# Antibody Fv changes against a DUF2442 domain-containing protein

Target, a DUF2442 domain-containing protein from Bacillota (possibly one domain of it): MAKISYVATCADPEGGTLGTLLDIHFHNGQVLLLSLKSKQDDPDFLRLYRNGKLSFPETDGEGIYWRDGPRLSLSEVMEMARET

Starting Fv, numbered sequentially along its heavy (H:) and light (L:) chains, with target residues left unprefixed: VH: QVQLVQSGAEVKKPGSSVKVSCKASGGTFSNLGISWVRQAPGQGLEWMGWINAKYDVTNYAQKFQGRVIITADESSNTAYMELNSLKSEDTAVYYCAKYTIKIRILDLNSELEIKIIWGQGTMVTVSS VL: DIVLTQTPLSLPVSLGDQASISCRSSQSLLELGQSHNLHWYLQKPGQSPKLLIYKVSNRASGVPDRFSGSGSGTDFTLKISRVEAEDLGVYFCSQLLSNGIQTFGAGTKLELK

Predicted starting complex, target first:
Amino acid sequence: MAKISYVATCADPEGGTLGTLLDIHFHNGQVLLLSLKSKQDDPDFLRLYRNGKLSFPETDGEGIYWRDGPRLSLSEVMEMARET
Amino acid sequence: QVQLVQSGAEVKKPGSSVKVSCKASGGTFSNLGISWVRQAPGQGLEWMGWINAKYDVTNYAQKFQGRVIITADESSNTAYMELNSLKSEDTAVYYCAKYTIKIRILDLNSELEIKIIWGQGTMVTVSS
Amino acid sequence: DIVLTQTPLSLPVSLGDQASISCRSSQSLLELGQSHNLHWYLQKPGQSPKLLIYKVSNRASGVPDRFSGSGSGTDFTLKISRVEAEDLGVYFCSQLLSNGIQTFGAGTKLELK
Repeated sequence: MAKISYVATCADPEGGTLGTLLDIHFHNGQVLLLSLKSKQDDPDFLRLYRNGKLSFPETDGEGIYWRDGPRLSLSEVMEMARET
Repeated sequence: QVQLVQSGAEVKKPGSSVKVSCKASGGTFSNLGISWVRQAPGQGLEWMGWINAKYDVTNYAQKFQGRVIITADESSNTAYMELNSLKSEDTAVYYCAKYTIKIRILDLNSELEIKIIWGQGTMVTVSS
Repeated sequence: DIVLTQTPLSLPVSLGDQASISCRSSQSLLELGQSHNLHWYLQKPGQSPKLLIYKVSNRASGVPDRFSGSGSGTDFTLKISRVEAEDLGVYFCSQLLSNGIQTFGAGTKLELK
């Protein structure tokens, strides 16, 4: 399973779900722009969006997390990408 | 396709306020992020702020913080930008703008298409 | 706020020349947890700006391949391999962040000698 090298955010200025795309860079050079549409009603993600912290995801190589916030496992990321 | 239609030109005195409207058609306004950008005569583009109408979230450029108020009225599909304490330096064309994006994901690779839609602009002249 | 500095502010050319425009950011987007959301626009007289390049190096639909973008960190470049008359106008770099935050460079006027 490819490991995440780093994660950043990319603007979704359309104002769609949560206004933010995850820009996920894998060690194998692949780049995934992931919508947070499936999280648009999740209270933890809404809190991050409203307080401006959604733009600061972190990774341990096997998932994406926010300080004092939710976590997305790599399998959850893959599920979200397939649902797109 | 979404179209952005702005209110008409205004002439204002220093110290007064102006409120420019931006009506969206061809889509629901509650899902629209609307940016406000101005351009003084012969000058470059200056971002003023943005609103996400779905979540009622706003952000302002530091230069305008405290003088600008951006709001949206979902029932009328209209965003507003109000600029207070006007000065002659505020003479400019004021634009609302919206991005549209498409994302396609194929085998963990993404393709992104971005377009921008501008309102027609609203000239605001501030003079004594 | 992030400041984008464009150089040069005026770029006189002859048709067929290569042109190069620089945009420097006051902070690295990667250090701010943001991808390189640096875009390039062309504004012709009497028109609204048109998107040319998004996310540093991706050409927008309908943009000829003589336009290319590059850069990372704080330094970004737009190149035109062979300038044509339709390329004249003012070029802006712009940075787009999450939450709709955006900045513009001051512009570079590409004009005939």

All structures and binding effects described here were predicted by computation rather than measured.

## 1. H:Asn52Asp/L:Leu96Phe

In summary, H:Asn52Asp/L:Leu96Phe gave a large predicted improvement and became the incumbent. In CDR-H2, H:Asp52 still touched Gly15 and hydrogen-bonded to Tyr49, but its backbone partner shifted from Gly15 to Gly16. A carboxylate is well suited to accepting bonds from a loop's exposed amides. In CDR-L3, H-bond-free contact with Ala11 and Pro13 passed from leucine to phenylalanine. Elsewhere, H:Asn31 and H:Tyr55 gained bonds to the glycine loop, and L:Gln34 lost its bond to Thr9. Neither change could be credited alone.

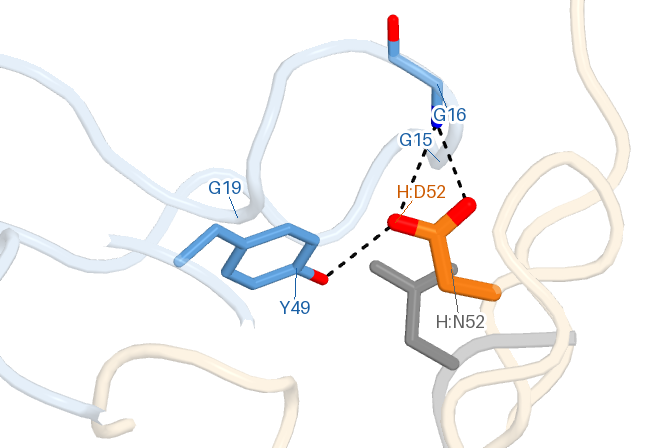
H:Asn52Asp near Gly15, Gly16 and Tyr49, with the old side chain gray, the new one orange and target residues blue. Throughout, dashed lines are the polar contacts of just the one model drawn; only those that persist from model to model count as bonds in the text.

## 2. H:Gly33Ala

Under H:Gly33Ala, predicted affinity held steady, and the incumbent stayed. The CDR-H1 glycine had formed a main-chain hydrogen bond with Glu14, whereas alanine only grazed Glu14 and Gly15. H:Asp52 also lost its bond to Tyr49. New contacts from H:Tyr55 to the Leu18 backbone and from H:Ile101 to Glu14 may have compensated.

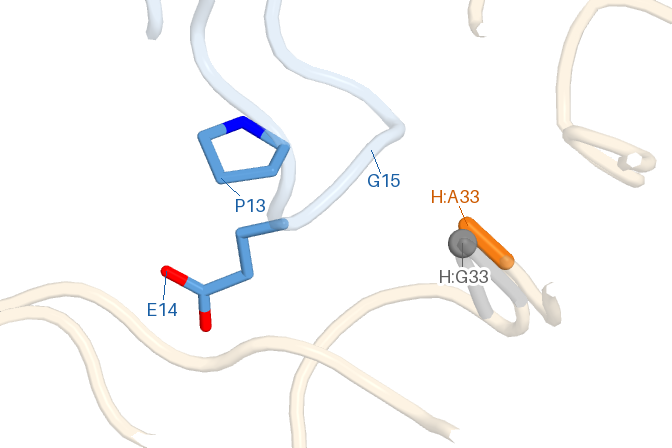
H:Gly33Ala beside Pro13, Glu14 and Gly15.

## 3. L:Ser98Arg

With L:Ser98Arg, modelled binding stayed put, and the change was set aside. The CDR-L3 serine had lain loosely among Ala11, Gly19, Thr20 and Ser55. Arginine rested against Ser55 without forming a hydrogen bond or salt bridge, while L:Phe96 lost its packing with Ala11.

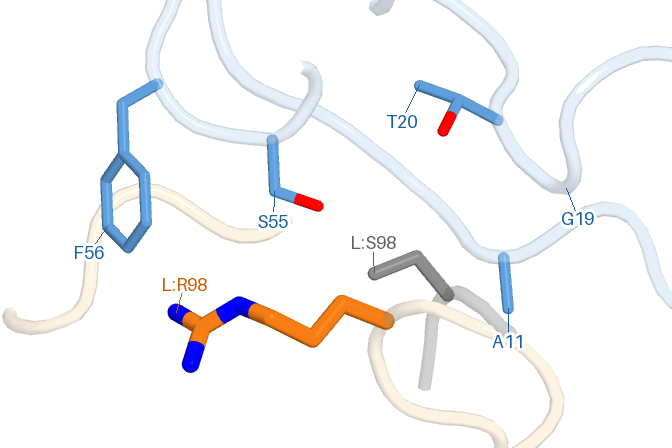
L:Ser98Arg among Ala11, Gly19, Thr20 and Ser55.

## 4. L:Phe96Tyr

Predicted affinity after L:Phe96Tyr was unchanged, so phenylalanine remained. Both rings lay against Ala11 and Pro13, and the added hydroxyl found no target partner.

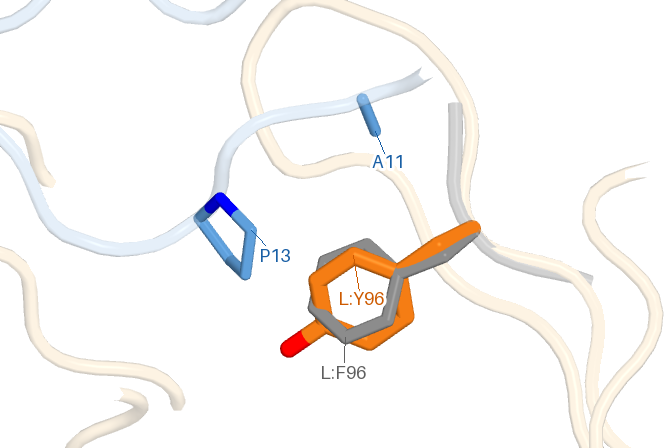
L:Phe96Tyr next to Ala11 and Pro13.

## 5. H:Leu32Pro

Introducing H:Leu32Pro brought a decline in predicted binding, and it was dropped. The CDR-H1 leucine had only brushed Glu14, whereas proline sat against Gly15 and Gly16. However, H:Asn31 traded its hold on Gly15 for a bond to Glu14, and H:Lys98 lost its bond to the Glu14 backbone. Proline's rigidity may have disturbed the fit of nearby residues.

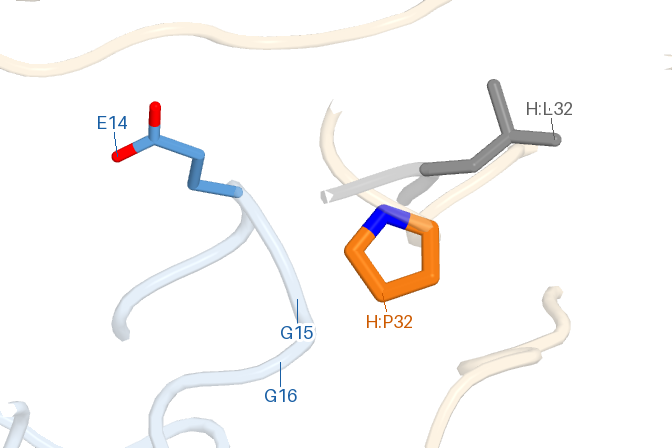
H:Leu32Pro near Glu14, Gly15 and Gly16.

## 6. L:Phe96Asp

In summary, L:Phe96Asp was a neutral change in the predictions and was not kept. Aspartate gave up the ring's packing with Pro13 and scarcely reached Ala11. Bonds from H:Tyr55 and H:Lys98 to the target loop disappeared, while L:Asn99 gained a main-chain bond with Gly19. The aromatic ring appeared dispensable.

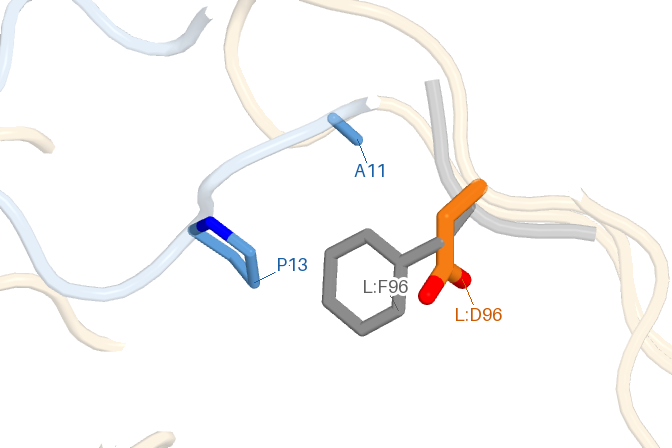
L:Phe96Asp next to Ala11 and Pro13.

## 7. H:Gly33Asn/L:Gln34Ile

Under H:Gly33Asn/L:Gln34Ile, predicted affinity fell sharply, and the incumbent stood. H:Asn33 bonded to the Gly15 backbone in place of glycine's main-chain bond with Glu14, and H:Asp52 lost its contacts with Gly15 and Gly16. In CDR-L1, both glutamine and isoleucine made only marginal contact with Thr9. Alanine had been tolerated at H:33, so the larger asparagine may have crowded the loop, although the pairing left the cause unresolved.

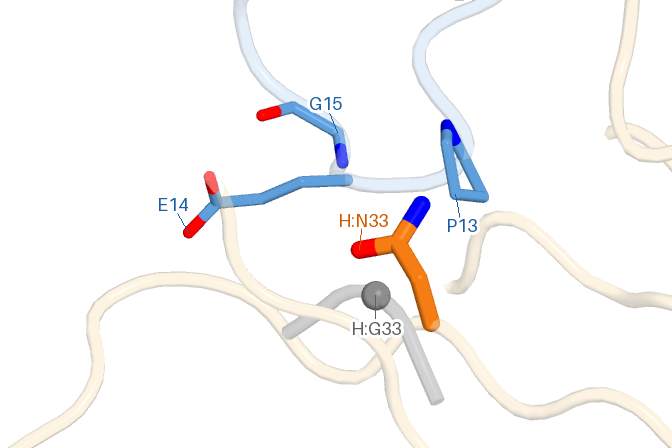
H:Gly33Asn beside Pro13, Glu14 and Gly15.

## 8. H:Tyr99Leu

With H:Tyr99Leu, modelled binding went down, and tyrosine was retained. Both residues contacted Pro13 from CDR-H3, but a flat aromatic ring may fit against proline better than a branched chain does. Contacts also shifted farther away: H:Asp107 released Gln30 and H:Leu108 released Met78, while H:Asn109 gained a bond to the Val31 backbone.

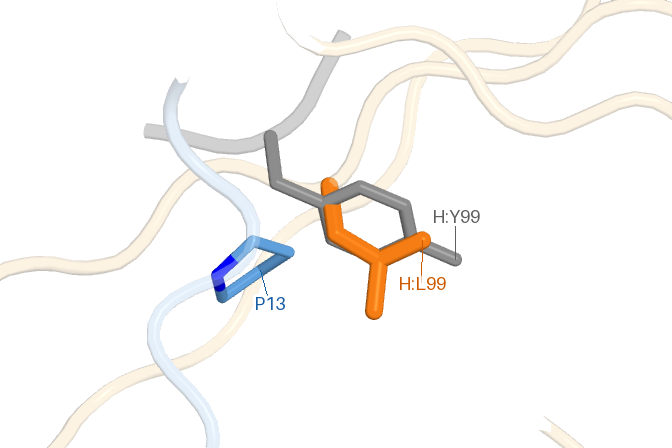
H:Tyr99Leu against Pro13.

## 9. H:Leu108Trp/L:Leu32Ile

Predicted affinity after H:Leu108Trp/L:Leu32Ile was unchanged, and neither change was carried forward. In CDR-H3, tryptophan covered Gln30 and Met78 as leucine had, reaching no new partner despite its size. In CDR-L1, isoleucine skimmed Phe56 just as lightly as leucine.

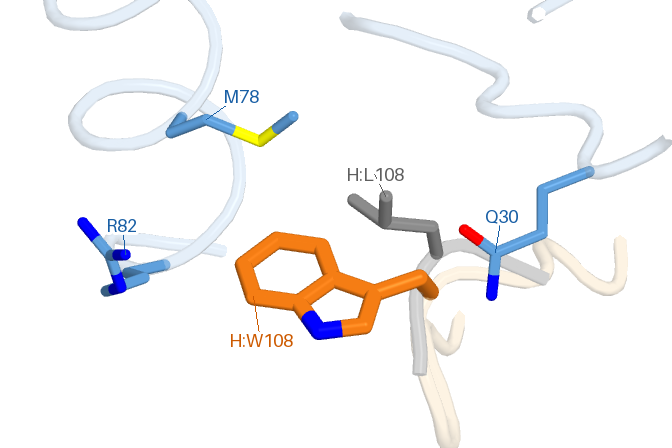
H:Leu108Trp near Gln30, Met78 and Arg82.

## 10. H:Ile101Arg

Introducing H:Ile101Arg lowered predicted binding, so isoleucine stayed. This CDR-H3 residue had rested on Leu21. Arginine instead formed salt bridges with Asp12 and Glu14, touched Pro13 and hydrogen-bonded to Ser35. Meanwhile, H:Gly33 lost its bond with Glu14 and L:Asn37 left Cys10. Charge pairs are costly to desolvate, and these apparently did not repay the lost nonpolar and main-chain contacts.

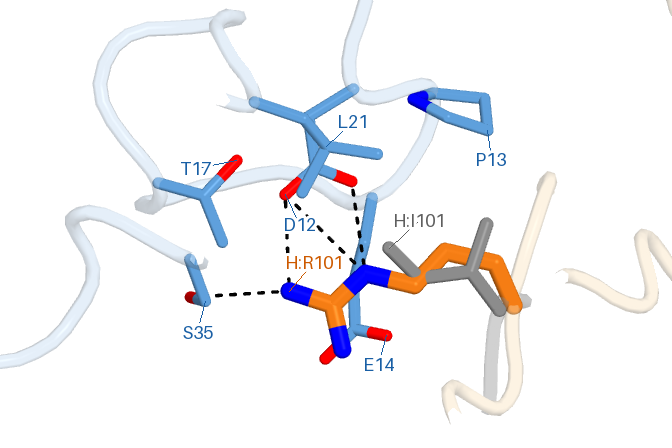
H:Ile101Arg among Asp12, Pro13, Glu14, Leu21 and Ser35.

## 11. L:Lys55Ala

In summary, L:Lys55Ala was predicted to be neutral, leaving the incumbent in place. The CDR-L2 lysine had touched Cys10 and formed a salt bridge with Asp23, whereas alanine made no lasting target contact. L:His36 took up contact with Cys10. The salt bridge seemed to contribute little on balance.

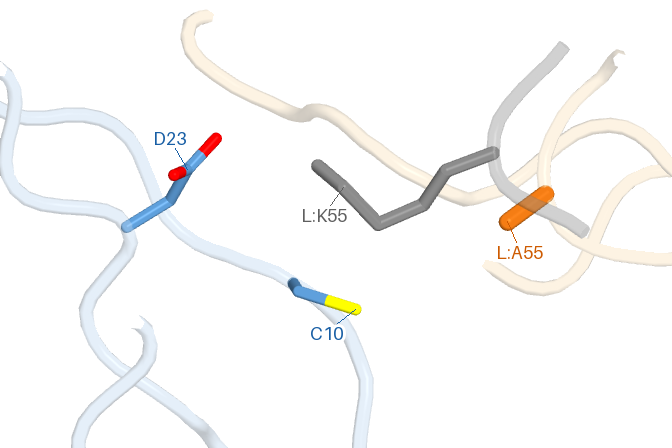
L:Lys55Ala near Cys10 and Asp23.

## 12. H:Asp52Ser/L:Asn37Asp

Under H:Asp52Ser/L:Asn37Asp, predicted affinity dropped steeply, and both changes were discarded. The shorter H:Ser52 lost aspartate's contacts with Gly15, Gly16 and Tyr49 and only grazed Pro13. H:Asn31 and H:Gly33 also let go of the target loop. In CDR-L1, L:Asp37 loosened the contact that asparagine had made with Cys10. The weakened grip on the loop was a plausible cause, but the two effects were not separated.

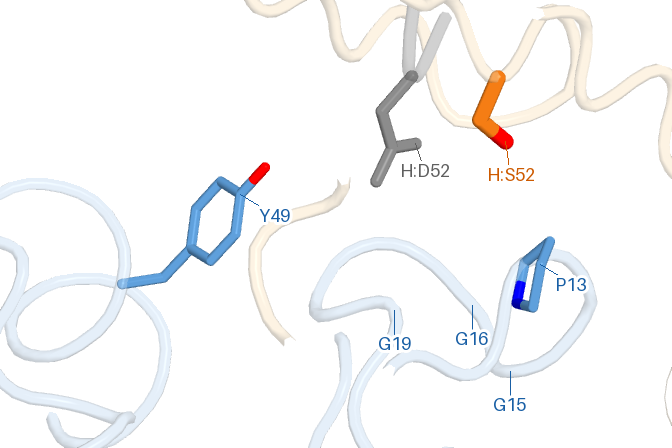
H:Asp52Ser near Pro13, Gly15, Gly16 and Tyr49.

## 13. L:Ser98Asn

With L:Ser98Asn, modelled binding went up, and this candidate became the incumbent. Where serine had made only glancing contacts, asparagine hydrogen-bonded to Thr9, Ser55 and the Ala11 backbone. Neighbouring L:Asn99 gained a main-chain bond with Gly19, although H:Tyr55 lost its bond to Gly16. A compact amide that both donates and accepts bonds probably matched this polar site better than the short serine or the long arginine.

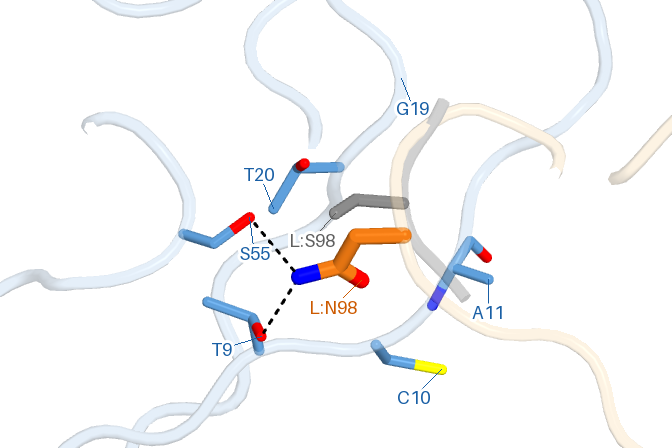
L:Ser98Asn among Thr9, Ala11, Thr20 and Ser55.

## 14. H:Ile103Phe/H:Ser110Asn

Predicted affinity after H:Ile103Phe/H:Ser110Asn was reduced, and the pair was not adopted. In CDR-H3, phenylalanine kept isoleucine's contact with Leu21 and extended to Leu33 and Ser35. H:Asn110 preserved serine's bond to the Leu33 backbone but no longer nestled against that residue, and H:Asp107 lost its bond to Gln30. The larger side chains may have competed for room around Leu33, though neither was tested alone.

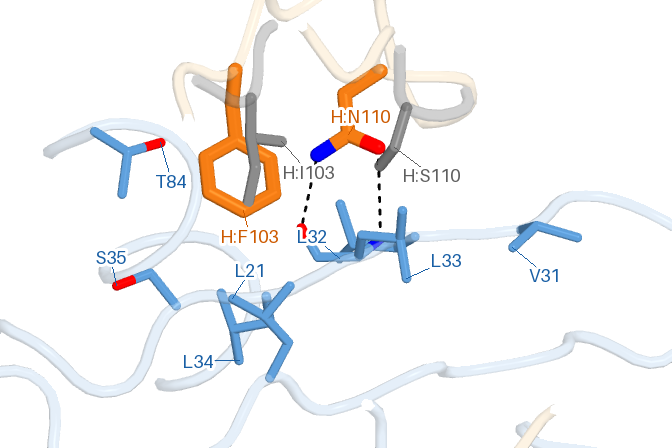
H:Ile103Phe/H:Ser110Asn around Leu21, Leu33 and Ser35.

## 15. H:Tyr55Met

Introducing H:Tyr55Met caused a decline in predicted binding, so tyrosine remained. The CDR-H2 tyrosine had contacted Gly16, Leu18, Leu46 and Tyr49 and bonded to the Gln40 backbone. Methionine kept Gly16, Tyr49 and the main-chain bond to Arg50 and added Thr17, but lost both leucines and Gln40. H:Trp50 also released Pro13, and H:Asp52 lost its bond to Tyr49. The site appeared to suit a broad ring with a polar tip.

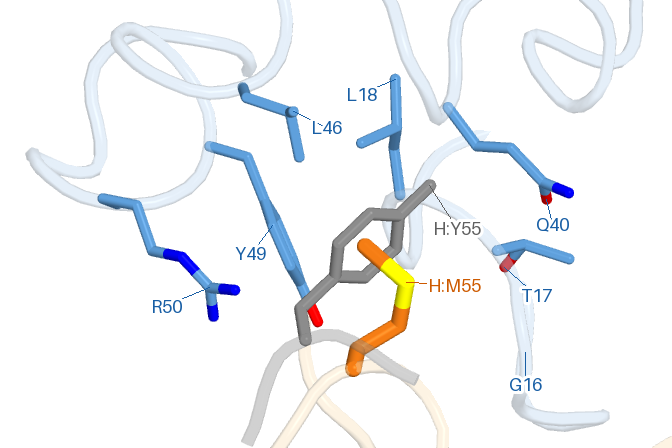
H:Tyr55Met among Gly16, Leu18, Gln40, Leu46 and Tyr49.

## 16. H:Leu108Phe

In summary, H:Leu108Phe was neutral for predicted binding and was not retained. Phenylalanine met Gln30 and Met78 as leucine had, while H:Asp107 lost its bond to Gln30. As with tryptophan, extra bulk brought no evident benefit.

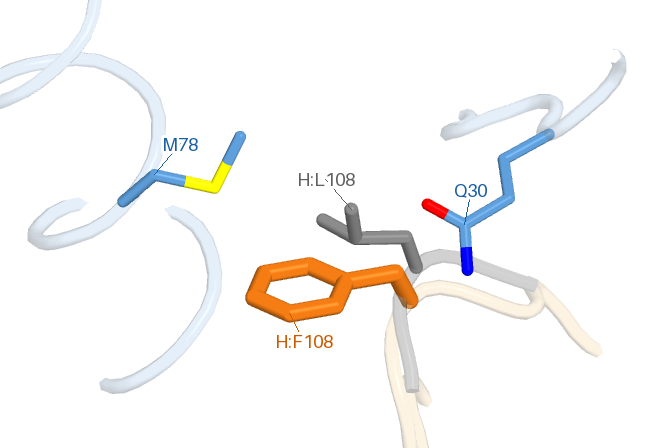
H:Leu108Phe against Gln30 and Met78.

## 17. L:Phe96Leu

Under L:Phe96Leu, predicted affinity went up, and this return to the starting residue became the incumbent. In the L:Asn98 background, phenylalanine had only brushed Ala11, whereas leucine settled against both Ala11 and Pro13. The H:Asp107 bond to Gln30 was lost. Leucine may have fitted better beside the new asparagine, but the earlier tolerance of aspartate suggested that this packing mattered only in some contexts.

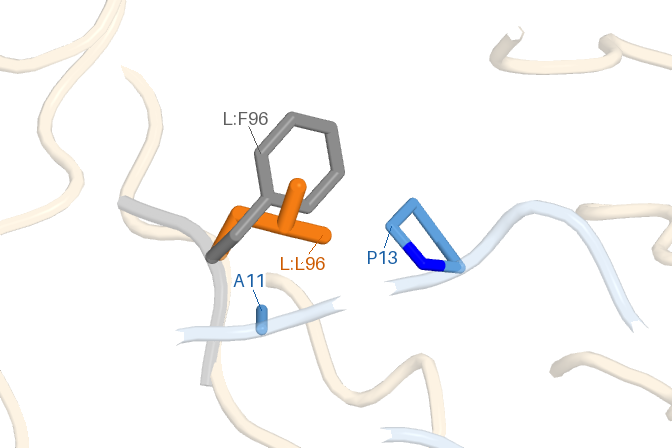
L:Phe96Leu next to Ala11 and Pro13.

## 18. L:Ser35Val

With L:Ser35Val, modelled binding stayed put, and serine was kept. Valine preserved the main-chain pairing between CDR-L1 and Thr9 but lost the hydroxyl's bonds to Asp23 and the Thr9 backbone. It leaned against Cys10 and Asp23 instead, apparently an even exchange of polar bonds for packing.

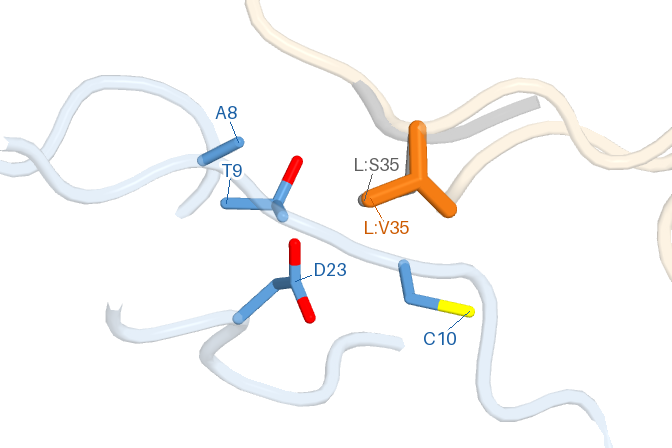
L:Ser35Val near Thr9, Cys10 and Asp23.

## Final design and the target's preferences

The best design was candidate 17, which differed from the start by H:Asn52Asp/L:Ser98Asn. It had a confidently modelled interface and was predicted to bind far better than the starting Fv.

Final sequence: VH: QVQLVQSGAEVKKPGSSVKVSCKASGGTFSNLGISWVRQAPGQGLEWMGWIDAKYDVTNYAQKFQGRVIITADESSNTAYMELNSLKSEDTAVYYCAKYTIKIRILDLNSELEIKIIWGQGTMVTVSS VL: DIVLTQTPLSLPVSLGDQASISCRSSQSLLELGQSHNLHWYLQKPGQSPKLLIYKVSNRASGVPDRFSGSGSGTDFTLKISRVEAEDLGVYFCSQLLNNGIQTFGAGTKLELK

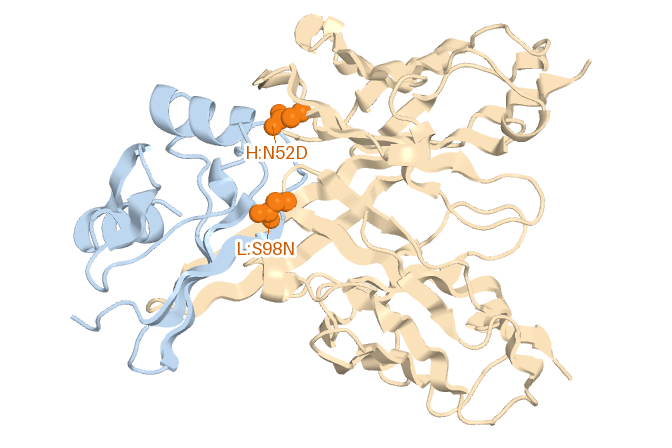
The whole final complex, with the target pale blue, the binder pale orange and side chains that differ from the start as orange spheres.

The predictions favored a close hold on the target's Pro13–Gly16 loop and on Tyr49. Aspartate at H:52 bridged the two, although it was never tested in isolation. Tyrosine was preferred to methionine at H:55, where it reached Leu18, Leu46 and Gln40, and to leucine at H:99, against Pro13. A small residue at H:33 and nonpolar isoleucine at H:101 also suited this region.

On the light chain, the predictions favored asparagine at L:98, bonding to Thr9, Thr20, Ser55 and the Ala11 backbone, with leucine beside it at L:96. CDR-L1 paired with the Thr9 main chain whether L:35 was serine or valine. CDR-H3 completed the interface through H:Ile103, H:Ile105, H:Leu108, H:Ser110 and H:Leu112, which lay across Leu21, Leu32, Leu33, Met78 and Ala81.

Larger rings at H:108 offered no predicted gain, and the salt bridge from L:55 was expendable. The predictions argued against proline at H:32, arginine at H:101 and enlarging H:103 and H:110 together. The largest predicted losses came from the paired changes that included H:Gly33Asn or H:Asp52Ser, both of which broke the contacts of H:52 with Gly15 and Gly16.